# Side-chain swaps in a minibinder against Cas2

The target, CRISPR-associated endoribonuclease Cas2: MFIILVYDVGEKRVAKVLKICRKYLTWVQNSVLEGEISAANFKKLKLELKRVIDEDEDSVIFYILRTTKYSERQSMGIKKGGDELFI

The starting 81-residue minibinder: LGIIAELIREAEEAYRKARRGELSPEEMERLLRRLRRVARSAGIEVVDLFEEPPKPPRRAHVLRVLIKFLKLLYARMKAGQ

Predicted structure:
Amino acid sequence: MFIILVYDVGEKRVAKVLKICRKYLTWVQNSVLEGEISAANFKKLKLELKRVIDEDEDSVIFYILRTTKYSERQSMGIKKGGDELFI
Amino acid sequence: LGIIAELIREAEEAYRKARRGELSPEEMERLLRRLRRVARSAGIEVVDLFEEPPKPPRRAHVLRVLIKFLKLLYARMKAGQ
């Protein structure tokens, strides 16, 4: 499954959070990572994050794109052919 | 497209209220329900790391995360046109 992860994490924890996330996902921009992940690795990622995150000050939210079919057809990717060849 | 832009405006207003301590739990819940409904219609499931509803201190952090995502989604959909 393809996920997008967005976080808002305190300065003391952000380096460790990013290090954990980069084990599973690709950095996109500040506080945003994304990539293909298995259900097993997604569960592991959540468990690792829960050990570091401050429940009262931090937020981590996952956006799960359903199936490869949805991921490819949805305009989430830049690949949509709006700029395809013109003949 | 227009719906996403509307959600961004609503989330930004809610964020300002949350920072002032003026966002009610009911307002937060309604916004989250609508966001999840719109996301589901686009094939996106929204999962918070924590299953409990956000407490007042965390509401602003959640809204910042949601706004960043909505802006990212909006930008990617426009670029894909």

In the starting model, a short binder strand paired with the target's sheet at Phe62 and Ile64. The following loop lay against target Lys46, Leu49, Lys50 and Ile53, while the binder's third helix crossed the sheet near target Val6, Asp8, Ile61 and Tyr63. All structures and binding effects here were computed, not measured.

## 1. H61D and V65T

The takeaway for H61D with V65T: predicted binding deteriorated. In the binder's third helix, His61 had hydrogen-bonded to target Asp8 and the Glu57 backbone; aspartate lost those bonds and set a like charge beside Asp8. Thr65 lost valine's contacts with target Ser59 and Ile61. Either swap could have been responsible.

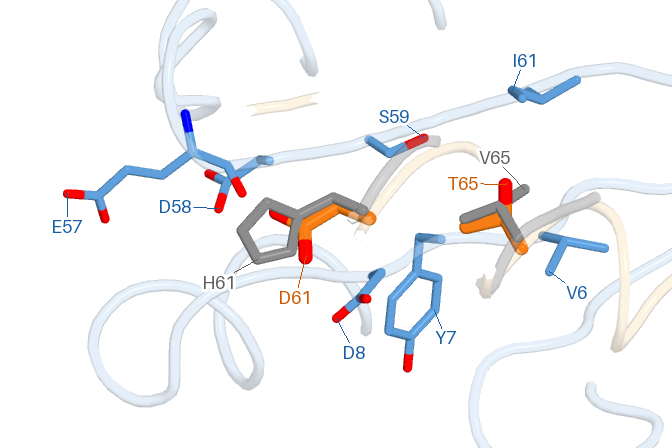
H61D and V65T near target Val6, Asp8, Glu57 and Ile61, with old side chains gray, new ones orange and target residues blue. Only one of the repeated predictions is pictured each time, with dashes for its possible hydrogen bonds; a bond that most other predictions lack is treated as absent in the text.

## 2. V65A

V65A alone was predicted to make the binder neither tighter nor looser than the start. Alanine only grazed the sheet where valine had rested. That tolerance suggested aspartate had been the previous candidate's main problem, although threonine was never tested alone.

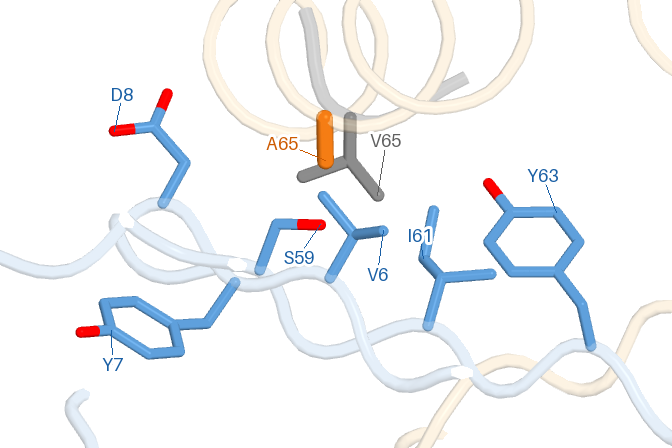
V65A beside target Val6, Asp8, Ser59 and Ile61.

## 3. A42Y and G80A

The A42Y and G80A candidate outperformed the start in predicted binding and became the best design so far. Neither position had touched the target steadily, and afterward only Tyr42 brushed target Met76. Alanine may have steadied the third helix, but the contacts did not explain the gain or credit either swap.

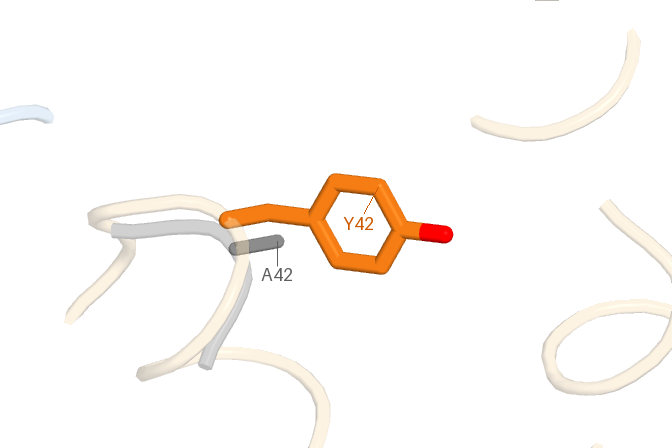
A42Y, with no target residue close enough to draw.

## 4. V47E

At a glance, V47E seemed to hurt predicted binding severely. Val47, in the binder's strand, had made a backbone hydrogen bond to target Phe62 and leaned on Phe62 and Ile64. The candidate could not be placed reliably, so the cost of burying a charge there remained only a plausible explanation.

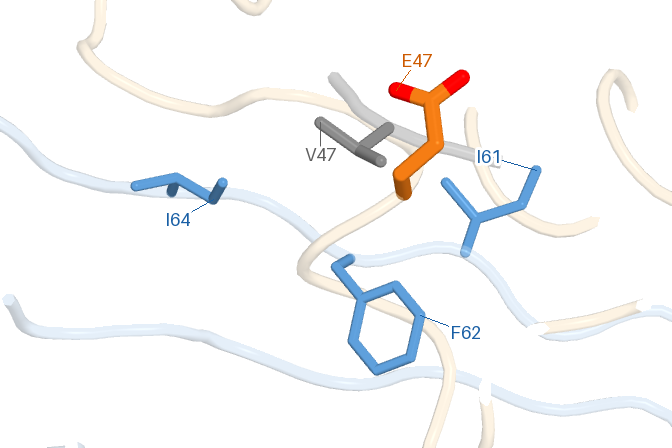
V47E laid onto the earlier design's pose, near target Ile61, Phe62 and Ile64.

## 5. I44R and R58Y

The verdict on I44R with R58Y: modelled binding deteriorated sharply. Arg44 kept isoleucine's target neighbors, Tyr63, Leu65 and Met76, bringing charge to a greasy patch. Tyr58 lost arginine's light contact with the target's acidic Glu55–Asp58 loop, and binder His61 lost its hydrogen bond to target Asp8. Both swaps may have contributed.

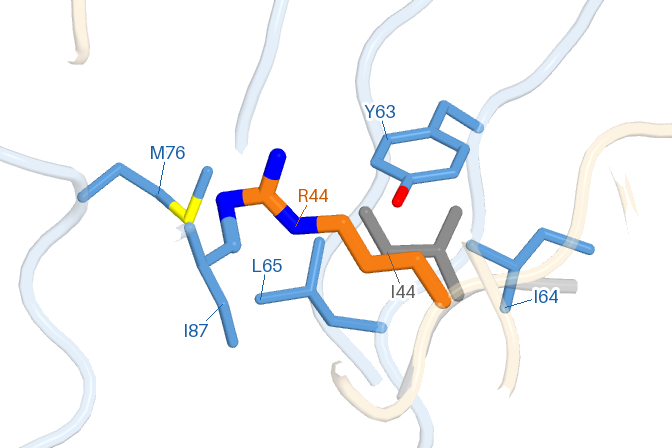
I44R near target Tyr63, Leu65 and Met76.

## 6. F50I

F50I was predicted to make a tighter binder than the best design so far, and it was kept. Both side chains at this loop position touched target Ile53 and Glu55. Removing the rigid ring perhaps let the neighbors settle: binder Asp48 now met target Ile61, and binder Arg58 hydrogen-bonded to the target Asp58 backbone.

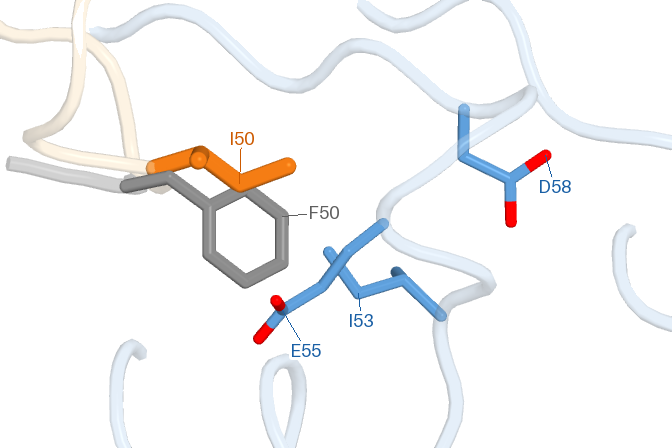
F50I beside target Ile53, Glu55 and Asp58.

## 7. R40K

The R40K candidate paralleled the best design so far in computed binding and, like every tie, was set aside. This second-helix swap preserved the charge, and neither side chain engaged the target steadily.

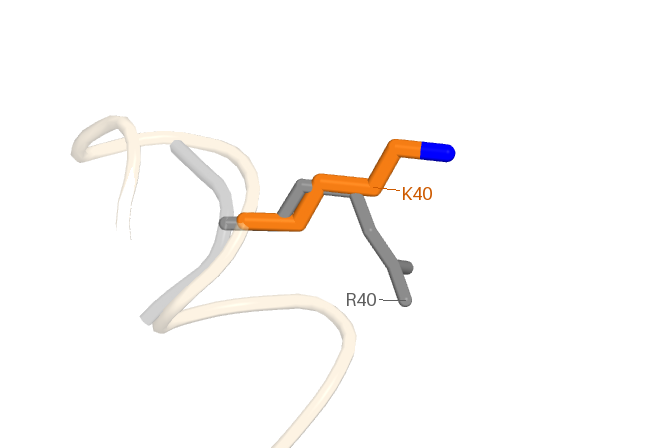
R40K, with no target residue near enough to show.

## 8. I44V

A quick look at I44V: it seemed to hurt predicted binding. Valine still touched target Tyr63, while binder Phe69 lost contact with target Ile4. Being a carbon shorter, valine probably filled this hydrophobic patch less well.

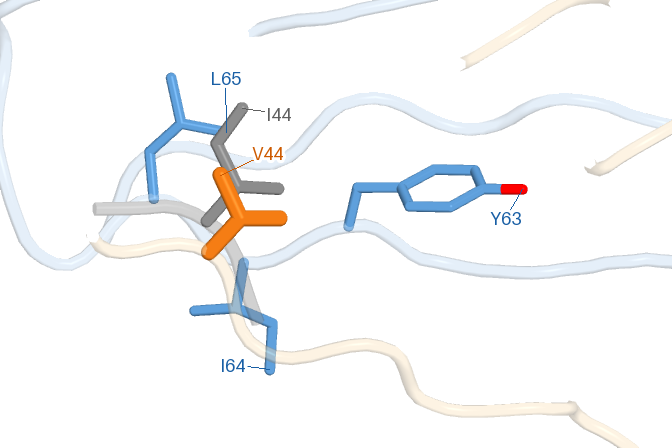
I44V against target Tyr63, Ile64 and Leu65.

## 9. L35H

The takeaway for L35H: predicted binding improved, and the swap was carried forward. In the second helix, leucine had made no steady target contact, whereas histidine rested against target Tyr63 and hydrogen-bonded to it. A polar ring suits tyrosine, and this apparently outweighed binder Leu66 losing target Ile61 and Tyr63.

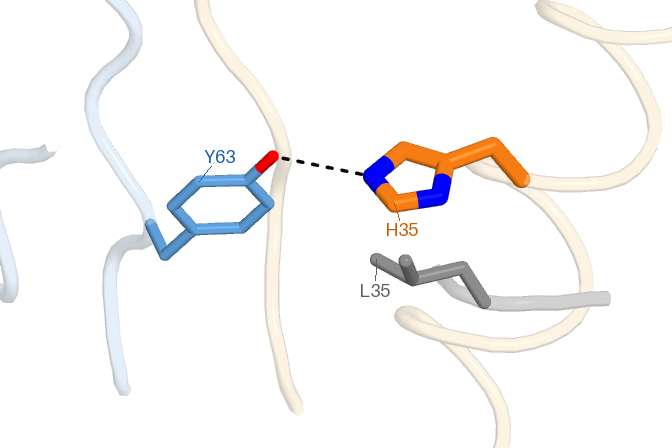
L35H beside target Tyr63.

## 10. G43F

G43F was expected to leave binding neither tighter nor looser. The loop glycine had only skimmed target Ile64, Leu65 and Arg66. Phenylalanine hydrogen-bonded to Arg66, but backbone to backbone, and its ring found no steady partner.

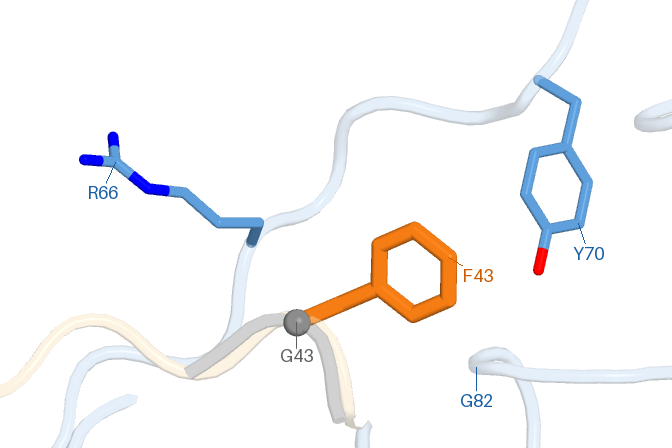
G43F near target Arg66, Tyr70 and Gly82.

## 11. V47W

The V47W candidate matched the best design so far in modelled binding. Tryptophan kept the strand pairing and side-chain contact with target Phe62, though it lost Ile64. Set beside glutamate, this suggested that the position tolerated bulk far better than negative charge.

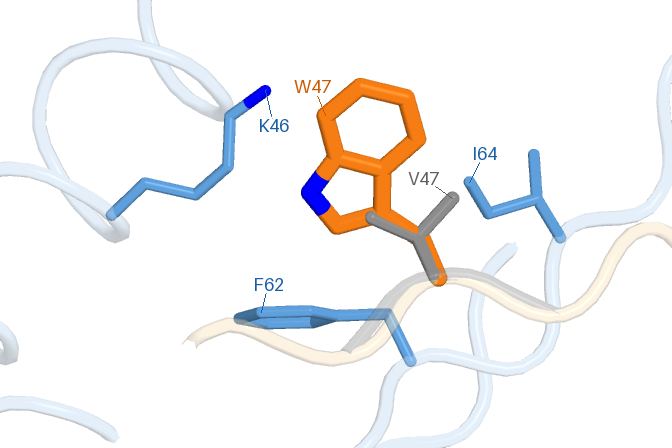
V47W near target Lys46, Phe62 and Ile64.

## 12. D48E

In brief, D48E seemed neutral for predicted binding. Either acid in the binder's strand lay against target Ile61, so the extra methylene apparently added little.

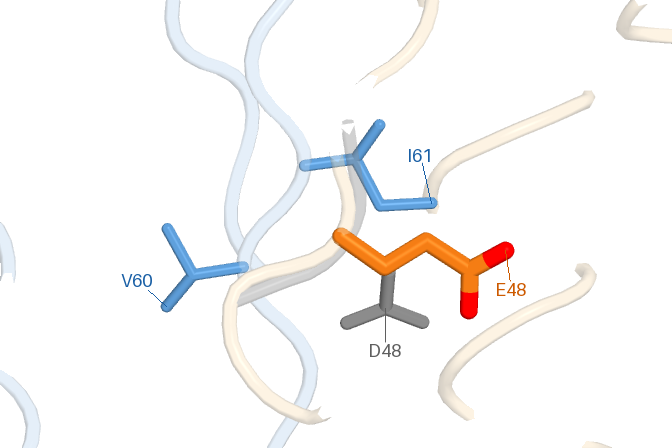
D48E beside target Val60 and Ile61.

## 13. I44W and V46L

The upshot of I44W with V46L: computed binding held steady. Trp44 spread onto target Phe2, Ile4, Ile64 and Ile78 while leaving Ile87, and Leu46 added target Ile61. Losses elsewhere, including the salt bridge from binder Glu45 to target Arg66, may have offset the broader packing.

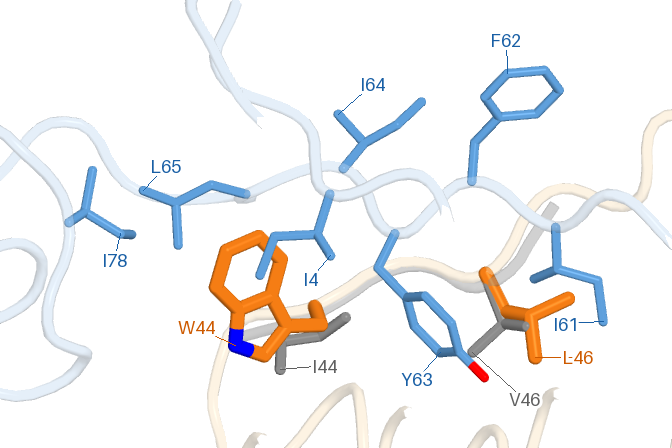
I44W and V46L among target Ile4, Ile61, Tyr63, Leu65 and Ile78.

## 14. I44A and L49K

Together, I44A and L49K were predicted to make a looser binder. Ala44 retained only target Tyr63. Binder Leu49 had nestled between the target's helix and sheet, its backbone bonded to target Val60; lysine merely grazed target Ile53. Lost hydrophobic packing at either position could explain the decline.

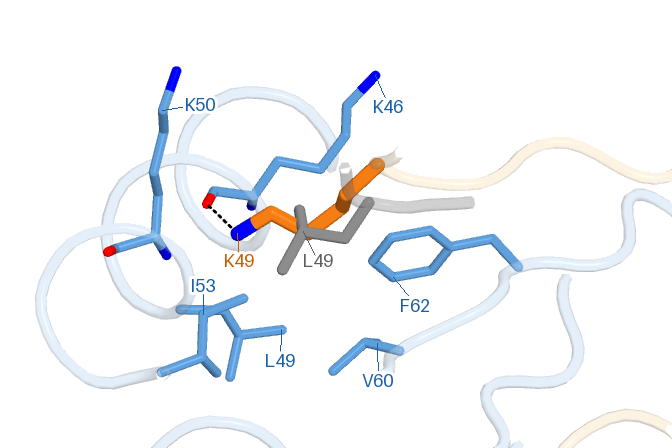
Binder L49K near target Lys46, Leu49, Ile53, Val60 and Phe62.

## 15. R76K and A80Q

The R76K and A80Q candidate ran level with the best design so far in predicted binding. Late in the third helix, Lys76 gave up arginine's salt bridge to target Glu34 and its contact with Ile87, only brushing Glu84. Position 80 stayed free of the target. The bridge therefore looked dispensable.

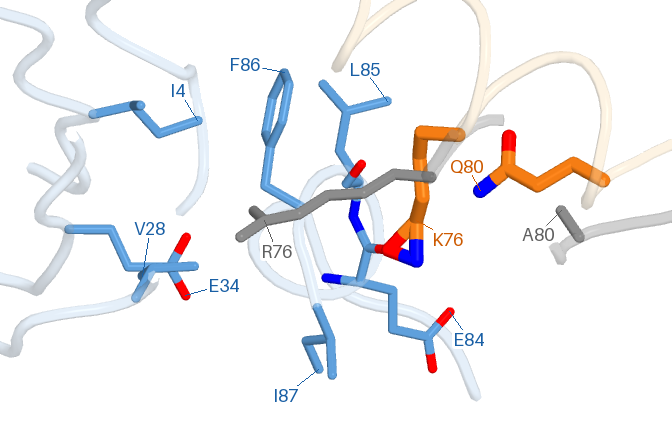
R76K and A80Q with target Glu34, Glu84 and Ile87.

## 16. H61R

On a quick pass, H61R seemed binding-neutral in the model. Arginine replaced histidine's hydrogen bond to target Asp8 with salt bridges to Asp8, Glu57 and Asp58. It also approached the positive target Arg13, which may have cancelled the benefit.

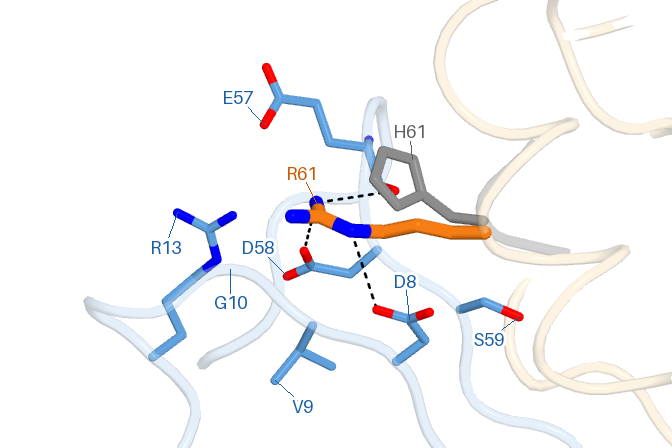
H61R among target Asp8, Arg13, Glu57 and Asp58.

## 17. I50K

The takeaway for I50K: predicted binding held steady. Lysine preserved the contacts with target Ile53 and Glu55 and added a salt bridge to the latter. Its aliphatic stem probably stood in for isoleucine, while binder Glu45 lost its bridge to target Arg66.

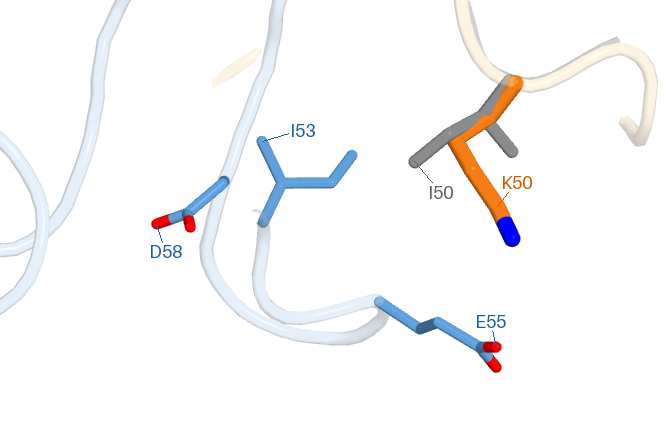
I50K beside target Ile53, Glu55 and Asp58.

## 18. I44L

I44L left the binder neither tighter nor looser in the predictions. Leucine held target Tyr63 and Leu65 and traded Ile87 for Met76. Given the valine result, sufficient hydrophobic size seemed to matter more than exact shape.

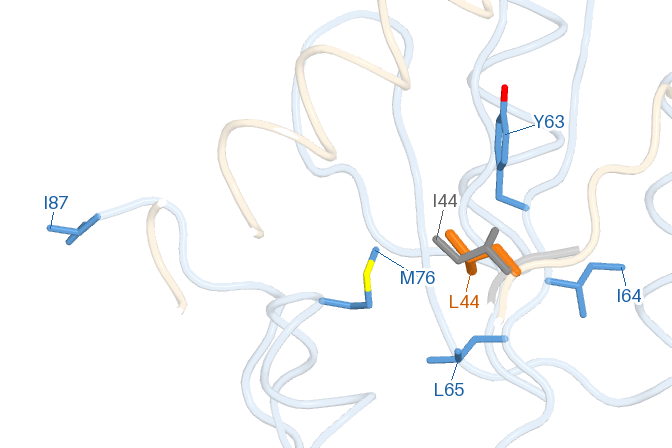
I44L near target Tyr63, Leu65, Met76 and Ile87.

## 19. L49F

The L49F candidate paralleled the best design so far in computed binding. Phenylalanine occupied leucine's pocket, lined by target Lys46, Leu49, Lys50, Ile53, Val60 and Phe62, and kept the backbone bond to Val60. The pocket apparently accepted either hydrophobe.

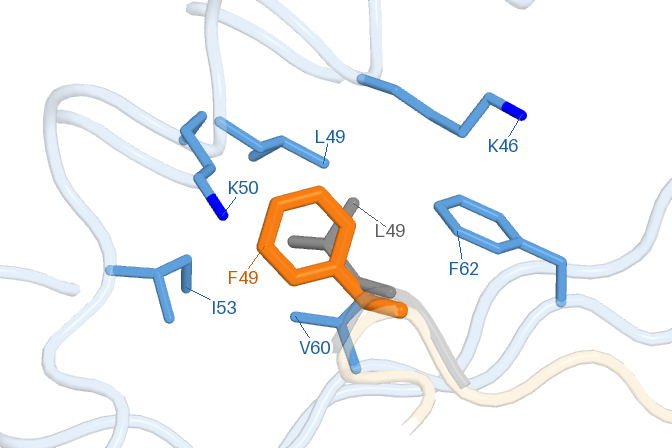
Binder L49F among target Lys46, Leu49, Lys50, Ile53, Val60 and Phe62.

## The best design and what Cas2 favored

Candidate 9, carrying L35H, A42Y, F50I and G80A, was the overall best, with a confidently modelled interface and far better predicted binding than the start.

Its sequence: LGIIAELIREAEEAYRKARRGELSPEEMERLLRRHRRVARSYGIEVVDLIEEPPKPPRRAHVLRVLIKFLKLLYARMKAAQ

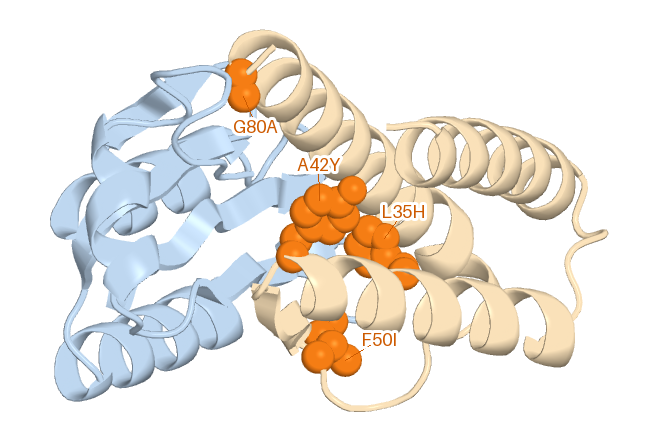
The final complex, with the target pale blue, the binder pale orange and side chains differing from the start as orange spheres.

The predictions favored a binder strand paired with the target's sheet and supported by hydrophobic side chains: one at least as large as isoleucine or leucine at binder position 44, valine or tryptophan at 47, and leucine or phenylalanine at 49. They also favored histidine at 35, within hydrogen-bonding reach of target Tyr63, and isoleucine or lysine over phenylalanine at 50. Facing target Asp8, position 61 accepted histidine or arginine. Binder Tyr42 and Ala80 helped as a pair, for unclear reasons.

The predictions disfavored glutamate at 47 and valine at 44. Paired swaps also cautioned, less directly, against charge at 44 or 49 and an acid at 61. Extra bulk or extra salt bridges at already occupied sites brought no predicted gain.